User: The target is a UBA domain-containing protein from Pentapetalae.

Target sequence: MSRQTSPGSSGDPIADKYITSGLNRDAVPLAVANFGDNPTKVREFADHYTRLRDMGFSSNAVGEALLMFDNDTEKALAYLLNNSS

Starting antibody Fv, numbered sequentially along each chain: VH: EVQLQESGPSLVKPSQTLSLTCSVTGDSVTSNLWSWIRKFPGNKLEYMGYINIKGDASYHPSLKSRISITRDTSKNQHYLQLSSVTTEDTATYYCANLRYFYWGEGTLVTVSA VL: DIVLTQSPATLSVTPGDSVSLSCRASQSVSKFLHWYQQKSHESPRLLIKYTSTLLSGIPSRFSGSGSGTDFTLSINSVETEDFGMYFCQQDMRIISTFGGGTKLEIK

In silico complex, binder last:
């Protein structure tokens, strides 16, 4: 029996709620997948994600670092700076 | 140990371009975010802009028509240029980095006829 | 711009007093609020990063608290070397802003 995974974030009403409220479209699906429908955690993750993206780190690196360090932006930034040299 | 040293002219005439250099030792200019901040007489601080790890600069909106921040990776330096200066641009100029919240010693630039 | 309002503008105290300095943000800055001390003719010195993380070498009489929009720097038992200017900075946006400062002076 094969299991189909959902395509990307389109059609997810929980993610769409947060994206419609103005949170980062690339961050929200990742935040919802890891924290569920938790407005505080989703908003904090999306804000941290956007800040690190503005510093020039890649989307994949930012997402991984934030999840690796449980949304701790100081630890995520330290990791990103040490591993992007 | 990381050192940041600002250098450039201490006196600039109105309408000229202010050019400053930040020399970085003990770290690579490509492995951090590098900022310019100034302190006006009267102790007001203004964050002017930064250059990110990809070399893309971002600026305070009030300065974006007259500011340029660039870097030279071979010299391990980053630069501030501020065009069309007036006496209101008289300030102590600092370079800084994000990771350590570390500021250089600062350099006073006076804009005067 | 996110505006940081520091109060009071001046705080006159006697050494040994305990004080609290306020920094309020016009919108949430999460925990991206930092405190600096600047004495005459010196560069700003970071005391506290990310609201409450005390930097190595900074005396334990300094502490920071708050979140979102309301932040406090506390100095327990002020010493004579503590007099000077104190600034808050937010970098929730990398193009950041500073408060107008609180001057801590001897009464």
């Amino acid at each position: 029996m094969s299991r189909q995974t959902s395509p990307g974030s389109s059609g997810d009403p929980i993610a769409d709620k947060y994206i419609t409220s103005g949170l980062n479209r690339d961050a929200v699906p990742l935040a919802v997948a890891n924290f569920g429908d938790n407005p505080t955690k989703v908003r904090e993750f999306a804000d941290h994600y956007t800040r690190l993206r503005d510093m020039g780190f890649s989307s994949n690196a930012v997402g991984e670092a934030l999840l690796m360090f449980d949304n701790d932006t100081e630890k995520a930034l330290a990791y990103l700076l040490n591993n992007s040299s | 140990e990381v050192q940041l040293q600002e250098s450039g002219p201490s006196l600039v005439k109105p309408s000229q371009t202010l050019s400053l250099t930040c020399s970085v030792t003990g770290d690579s200019v490509t492995s951090n975010l590098w900022s310019w901040i100034r302190k006006f007489p009267g102790n007001k601080l203004e964050y002017m802009g930064y250059i990110n790890i990809k070399g893309d600069a971002s600026y305070h909106p009030s300065l974006k028509s007259r500011i340029s921040i660039t870097r030279d990776t071979s010299k391990n330096q980053h630069y501030l240029q501020l065009s069309s200066v007036t006496t209101e641009d008289t300030a102590t100029y600092y370079c800084a980095n994000l990771r350590y919240f570390y500021w250089g010693e600062g350099t006073l630039v006076t804009v005067s006829a | 711009d996110i505006v940081l309002t520091q109060s009071p503008a001046t705080l006159s105290v006697t050494p040994g007093d305990s004080v609290s300095l306020s920094c309020r943000a016009s919108q949430s800055v999460s925990k991206f609020l930092h405190w600096y001390q600047q004495k005459s003719h010196e560069s700003p010195r970071l005391l506290i990063k990310y609201t409450s993380t005390l930097l190595s070498g900074i005396p334990s009489r300094f502490s920071g608290s708050g979140s979102g929009t309301d932040f406090t720097l506390s100095i327990n038992s002020v010493e004579t070397e503590d007099f000077g200017m104190y600034f808050c900075q937010q970098d929730m946006r990398i193009i950041s802003t500073f408060g107008g400062g609180t001057k801590l002076e001897i009464k």

All structures and outcomes here are computational predictions, assessed at the interface rather than measured.

What does the replacement light D91T do?

Advisor: Predicted binding is weaker, so the starting design remains the parent, the best design so far. In CDR-L3, light D91 holds target R51 through a salt bridge and a backbone hydrogen bond. Threonine has no charge to offer the arginine, which probably explains why the variant cannot be placed reliably on the target.

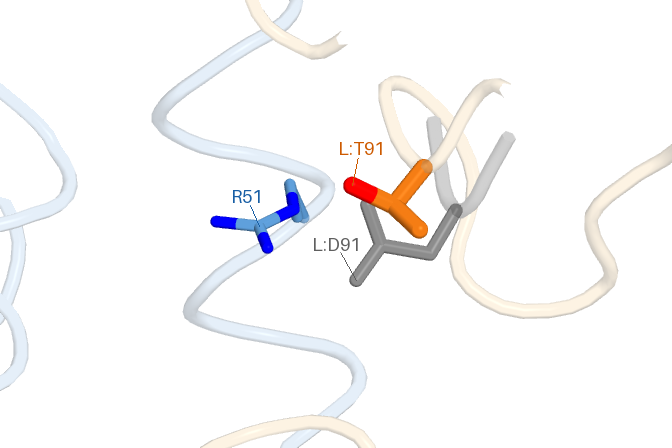
Light D91T beside target R51, with the old side chain gray, the new one orange and the target blue. These views use one predicted model apiece and draw its polar contacts as dashes; the discussion ignores those that don't recur across predictions.

User: What about light K31E + F32W + K49R + D91W?

Advisor: This step is predicted to destabilize the complex greatly and is dropped. In the parent, light K31 has no lasting contact, light F32 rests against target H48, R51 and T73, and light K49 and D91 form salt bridges with target E74 and R51, respectively. The variant has no dependable binding mode. Losing the aspartate is a plausible cause, but the replacements cannot be judged separately.

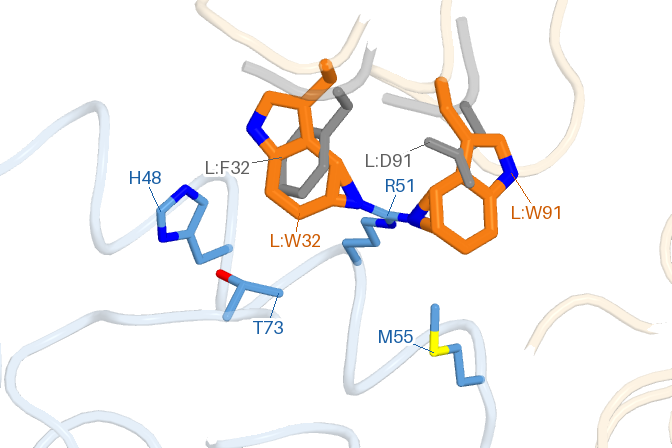
Light F32W and D91W with target H48, R51, M55 and T73.

User: How does heavy R99Q + Y100F + light S30T + I94V fare?

Advisor: Predicted binding is stronger, and this becomes the parent. In CDR-H3, heavy R99 lies against target L81, whereas Q99 meets target M55 and L77. Heavy Y100 has no consistent partner, but F100 covers target L77 and L81. Light 30 trades a faint touch on target H48 for one on E44, and light 94 stays against target M55.

Elsewhere, heavy N52 gains a hydrogen bond to the backbone of target D54, light R93 reaches target T50, and heavy L98 leaves target M55. Shedding a charge and a hydroxyl may suit this hydrophobic patch, though no replacement is isolated here.

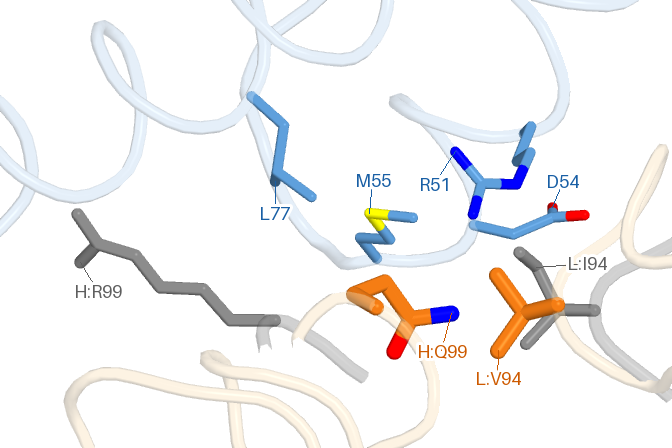
Heavy R99Q and light I94V with target R51, D54, M55 and L77, the old binder overlaid on the new pose.

User: And heavy S31T?

Advisor: Predicted binding is essentially unchanged, and the parent keeps serine. Either residue at this CDR-H1 position only grazes target L81, so the added methyl group seems to have little to act on.

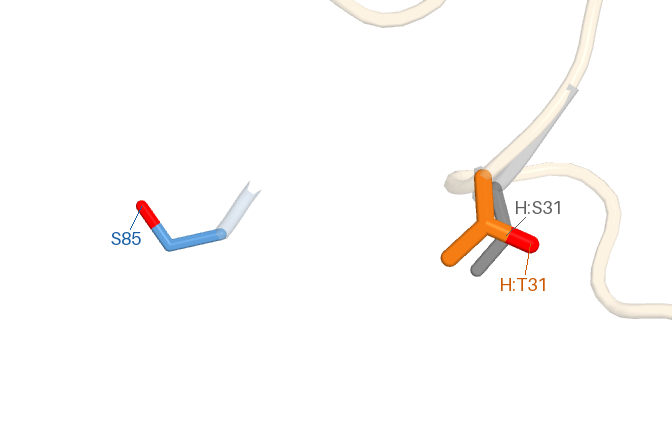
Heavy S31T with target S85.

User: What happens with light F32G?

Advisor: It is predicted to destabilize the complex, so phenylalanine stays. The CDR-L1 ring sits against target H48 and T73, and glycine has no side chain to fill that space. Although heavy L98 regains target M55, heavy Q99 loses it, and heavy F100 leaves target L77 and L81. The ring may therefore help seat the whole Fv.

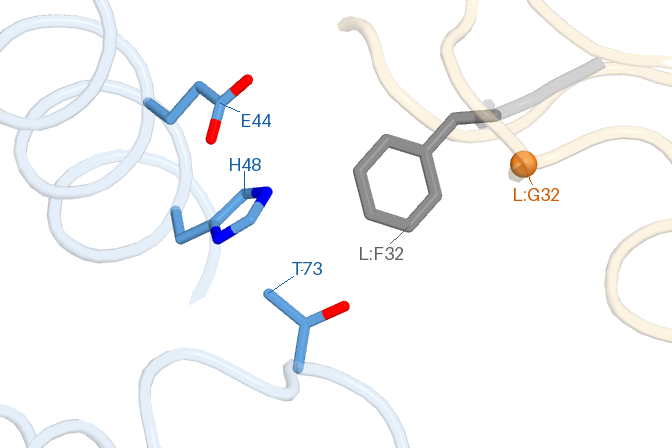
Light F32G with target E44, H48 and T73.

User: What is the effect of heavy N52R?

Advisor: Predicted binding weakens, and the parent stands. Heavy N52, in CDR-H2, hydrogen bonds to the backbone of target D54 and rests on M55, while arginine merely brushes target M55 and G56. Heavy I53 picks up target L81 but loses its backbone hydrogen bond with target M55, and heavy I53 and K54 both leave target G56. Arginine is probably too long for this close approach.

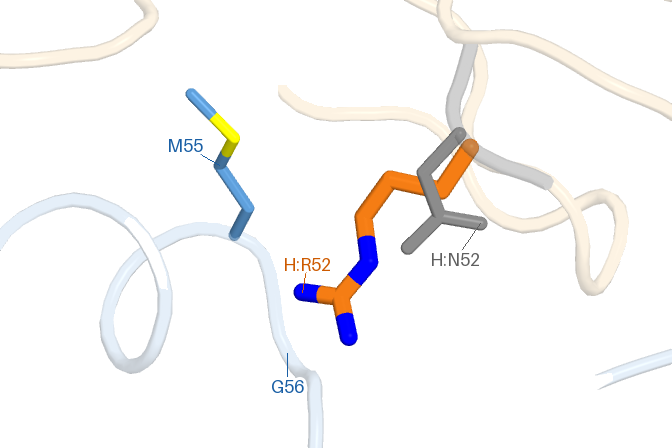
Heavy N52R with target M55 and G56, the old binder overlaid on the new pose.

User: And its neighbor, heavy I53N?

Advisor: This replacement is predicted to stabilize the complex and is carried forward. Isoleucine contacts target G56 and F57 and shares a backbone hydrogen bond with target M55. With asparagine the pose shifts, and heavy N53 lies against target L81 and hydrogen bonds to its backbone.

Heavy S31 gains a hydrogen bond to target N82, heavy L33 reaches target L81, and heavy F100 meets target E74. In exchange, heavy Y50 and N52 lose their bonds to the backbone of target D54, and heavy N52 leaves target M55. Backbone carbonyls near a helix end often lack partners, which may be why an amide suits this spot.

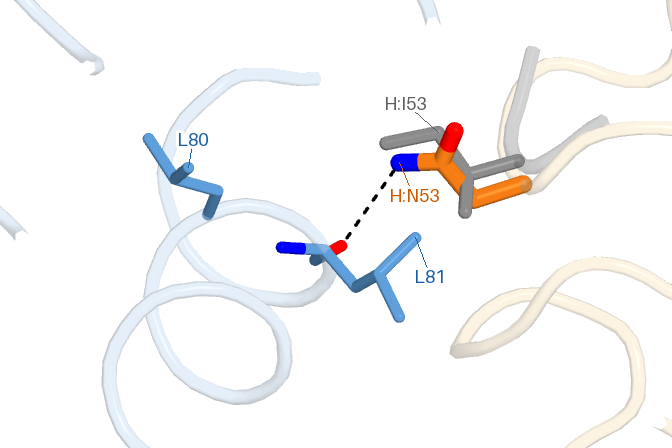
Heavy I53N with target L80 and L81, the old binder overlaid on the new pose.

User: What comes of heavy L33I + F101I + light R93P + V94I?

Advisor: Predicted binding is much weaker, and the step is discarded. In the parent, heavy L33 touches target M55 and L81, and heavy F101 skims target E74. Light R93 forms a salt bridge with target D54, while light V94 makes a backbone hydrogen bond to that residue and contacts target M55. No trustworthy pose emerges for the variant. Proline removes a charge and could distort CDR-L3, but its share of the loss is unknown.

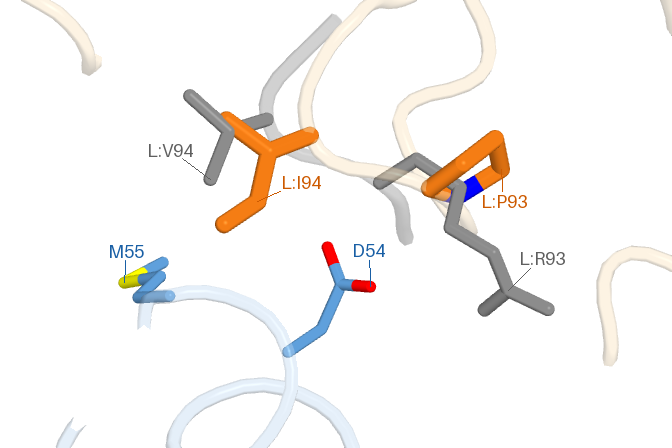
Light V94I and R93P with target D54 and M55, the variant overlaid on the parent's pose.

User: What does heavy F100Y do alone?

Advisor: Restoring tyrosine weakens predicted binding, so phenylalanine is retained. Heavy F100 nestles among target E74, L77, A78 and L81. Tyrosine adds hydrogen bonds to the backbone of target E74 and A78 but no longer packs against A78 or L81. The new bonds apparently do not repay the lost nonpolar contact and the cost of burying a hydroxyl.

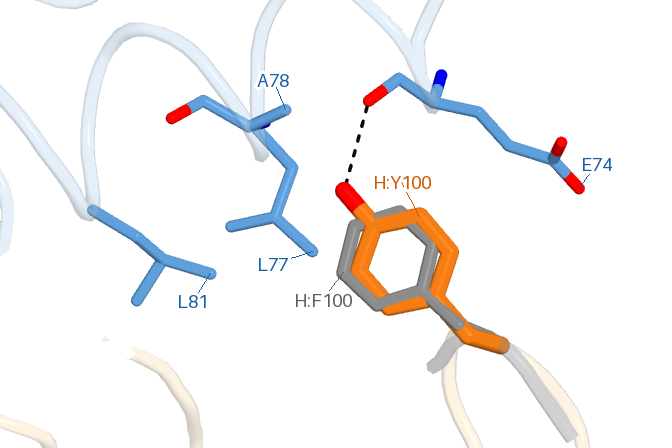
Heavy F100Y with target E74, L77, A78 and L81.

User: How about heavy F100E + F101V + light D91T + M92F?

Advisor: The complex is predicted to be far less stable, and the parent is kept. The variant's placement is uncertain. Heavy F100E puts a charge where a ring meets the target's leucines and acidic E74, and light D91T removes the salt bridge to target R51. Both are reasonable suspects. The step says little individually about heavy F101, at the edge of target E74, or light M92, which contacts target T50.

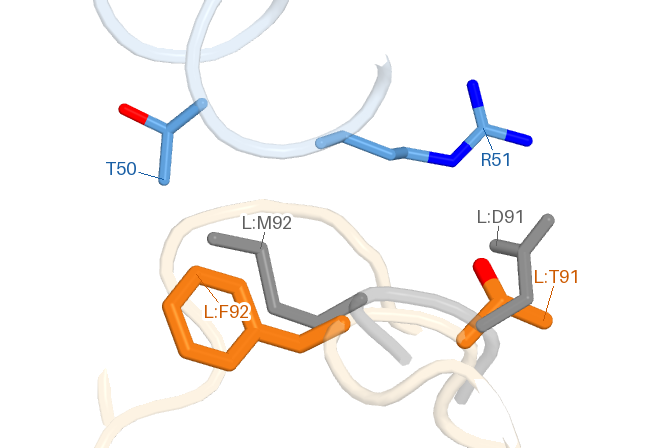
Light M92F and D91T with target T50 and R51, the variant overlaid on the parent's pose.

User: What about light K49Y?

Advisor: Predicted binding is far weaker, so lysine stays. Although it is a framework residue, light K49 forms a salt bridge with target E74. Tyrosine cannot supply that charge, and the variant finds no convincing pose, suggesting that this pairing anchors the interface.

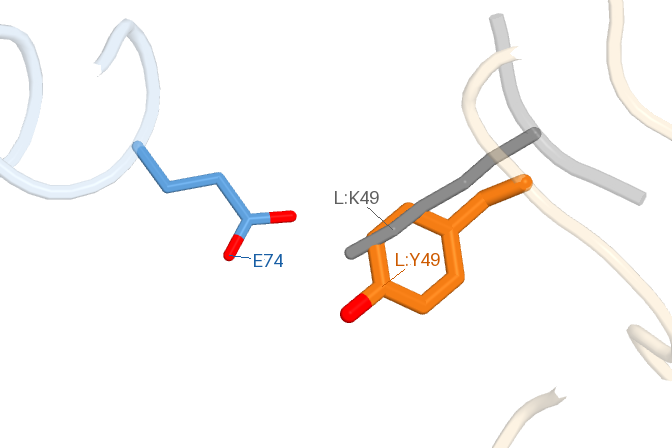
Light K49Y with target E74.

User: And heavy N32L + F101Y + light F32I + D91Y?

Advisor: Together they are predicted to destabilize the complex severely, and none is kept. In the parent, heavy N32 and F101 only brush target L81 and E74, respectively. Light F32 covers target D47, H48 and R51, and light D91 pairs with that same arginine. The variant gives no reliable contacts to compare, but disturbing both partners of target R51 likely contributes.

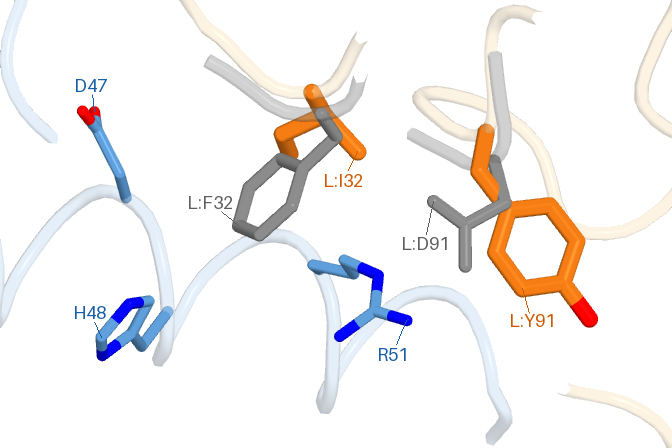
Light F32I and D91Y with target D47, H48 and R51, the variant overlaid on the parent's pose.

User: What follows from light Y50A?

Advisor: Predicted binding stays about level, and the parent is unchanged. In CDR-L2, light Y50 lies against target T73 and E74 and hydrogen bonds to the latter. Alanine keeps none of this, while heavy F100 also loses target E74 and light F32 loses target D47. The contacts do not explain why this costs so little.

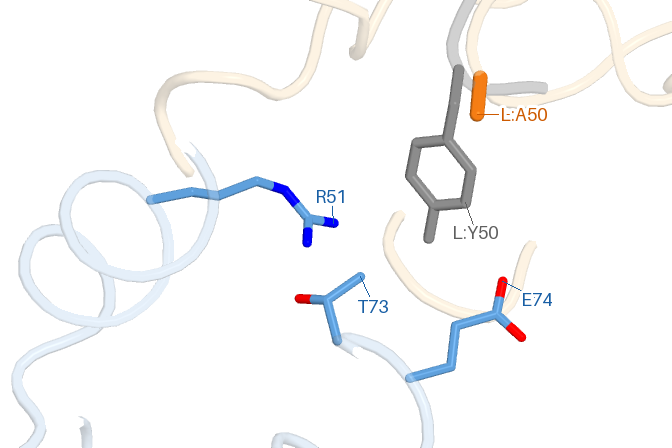
Light Y50A with target R51, T73 and E74.

User: How does heavy F101K fare?

Advisor: It makes predicted binding much weaker and is set aside. Heavy F101 scarcely reaches target E74, and lysine forms no lasting contact despite its complementary charge. The pose shifts: heavy S31 and N53 lose their hydrogen bonds to target N82 and L81, and heavy F100 leaves target E74. Instead, heavy Y50 and N52 bond to the backbone of target D54 and M55, and heavy L98 meets target M55. The phenylalanine may act indirectly, by supporting the shape of CDR-H3.

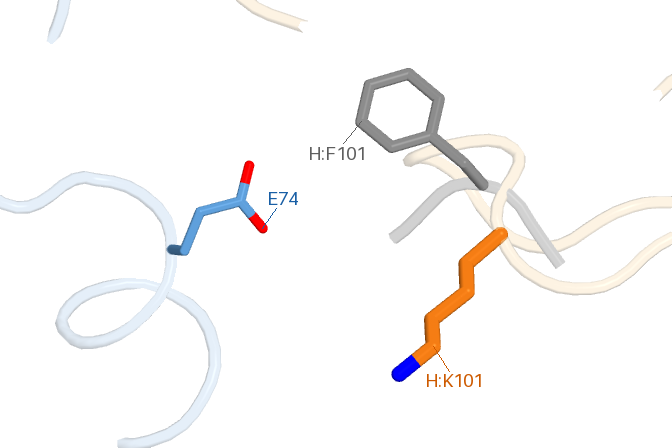
Heavy F101K with target E74.

User: What does light M92F do alone?

Advisor: Predicted binding is stronger, making this the new parent. Methionine contacts target T50, while phenylalanine spans both T50 and R51, plausibly because a flat ring fits well along an arginine side chain. The same replacement appears in an earlier, much poorer combination, which shows how accompanying changes can hide a useful one.

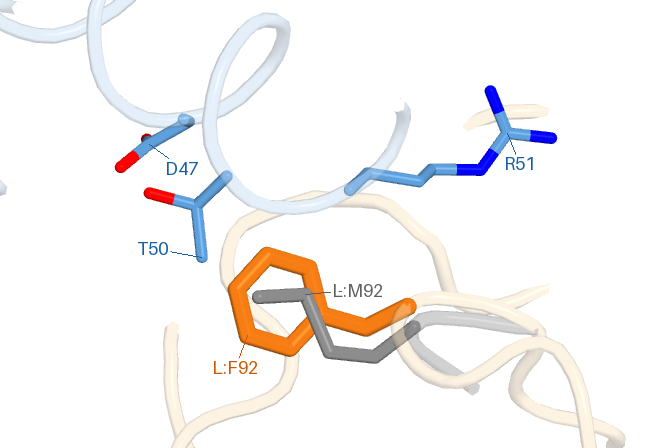
Light M92F with target D47, T50 and R51.

User: And heavy N53D?

Advisor: A large destabilization is predicted, so asparagine remains. Heavy N53 rests on target L81 and hydrogen bonds to its backbone, whereas the aspartate variant has no well-defined pose. Aspartate is similar in shape, but its charged side chain cannot donate a hydrogen bond, which probably makes it a poor partner for a backbone carbonyl.

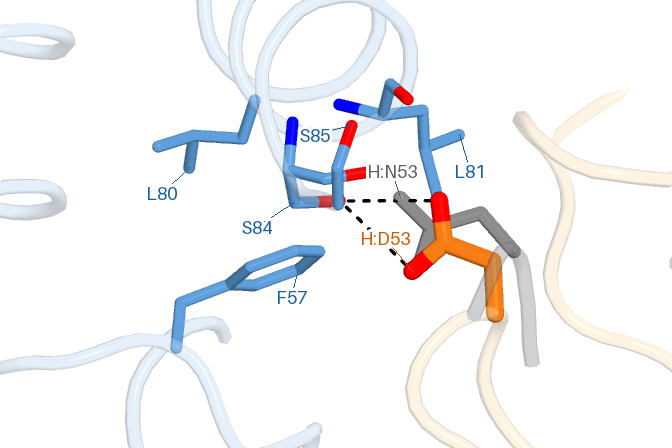
Heavy N53D with target F57, L80, L81, S84 and S85.

User: What happens with light F92I?

Advisor: Predicted binding weakens sharply, and the parent stands. Where the ring lies against target T50 and R51, isoleucine only grazes target D47 and R51. Heavy S31 and N53 lose their hydrogen bonds to target N82 and L81, and heavy L33 leaves target L81. Heavy Y50 and N52 bond instead to the backbone of target D54 and M55, and heavy N53 meets target F57. A shorter, branched side chain seems unable to support the parent's arrangement.

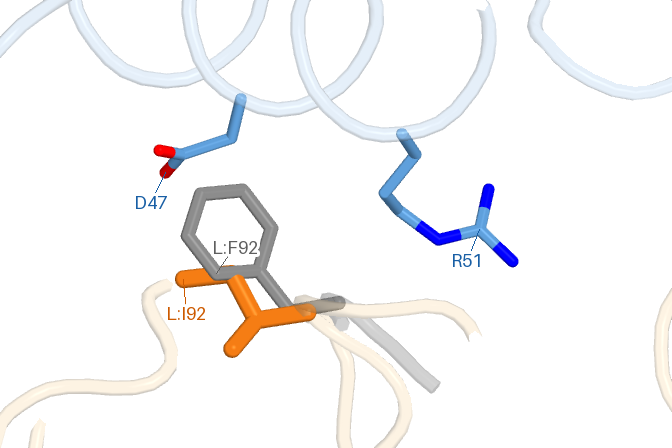
Light F92I with target D47 and R51, the old binder overlaid on the new pose.

User: And light F92Y?

Advisor: There is no appreciable change in predicted binding, so phenylalanine is kept. Tyrosine covers target T50 and R51 just as phenylalanine does, suggesting that the ring matters here and the hydroxyl is simply tolerated.

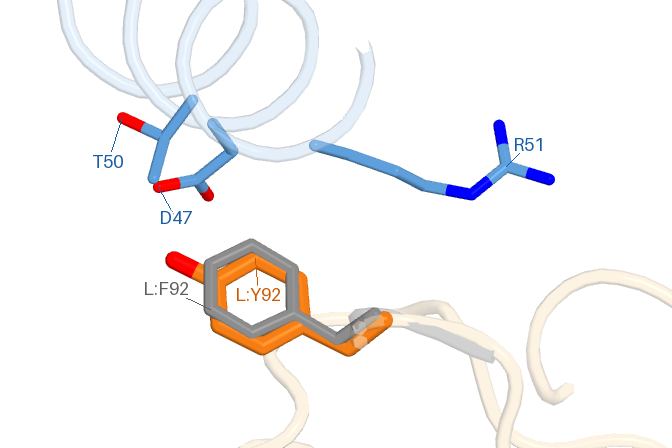
Light F92Y with target D47, T50 and R51.

User: Which design is best overall?

Advisor: It carries heavy I53N + R99Q + Y100F + light S30T + M92F + I94V. Its predicted binding is much stronger than that of the starting design, and its interface is modelled with confidence.

Final sequence: VH: EVQLQESGPSLVKPSQTLSLTCSVTGDSVTSNLWSWIRKFPGNKLEYMGYINNKGDASYHPSLKSRISITRDTSKNQHYLQLSSVTTEDTATYYCANLQFFYWGEGTLVTVSA VL: DIVLTQSPATLSVTPGDSVSLSCRASQSVTKFLHWYQQKSHESPRLLIKYTSTLLSGIPSRFSGSGSGTDFTLSINSVETEDFGMYFCQQDFRVISTFGGGTKLEIK

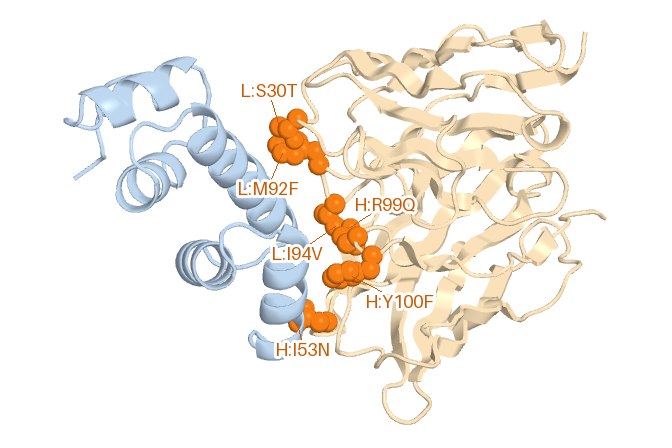
The whole final complex, with the target pale blue, the binder pale orange and side chains that differ from the start as orange spheres.

User: What does this target want from a binder?

Advisor: On the light chain, the predictions favor complementary charges flanked by aromatic rings. Light D91 pairs with target R51 and light K49 with target E74. Light R93 also pairs with target D54, though it is never changed alone. Light F32 covers target H48 and R51, and phenylalanine or tyrosine at light 92 covers target T50 and R51.

On the heavy chain, they favor uncharged residues over target M55, L77, A78 and L81, supplied by heavy L33, Q99 and F100, with the clearest evidence for phenylalanine at 100. They also favor a neutral hydrogen bond donor, asparagine, at heavy 53 beside the backbone of target L81.

The predictions argue against removing the charges at light 49 and 91, or placing glycine at light 32, isoleucine at light 92 or tyrosine at heavy 100. They likewise disfavor arginine at heavy 52, aspartate at heavy 53 and lysine at heavy 101. Contacts alone are an imperfect guide: light Y50 looks well engaged yet can give way to alanine, while heavy F101 hardly meets the target yet is best preserved.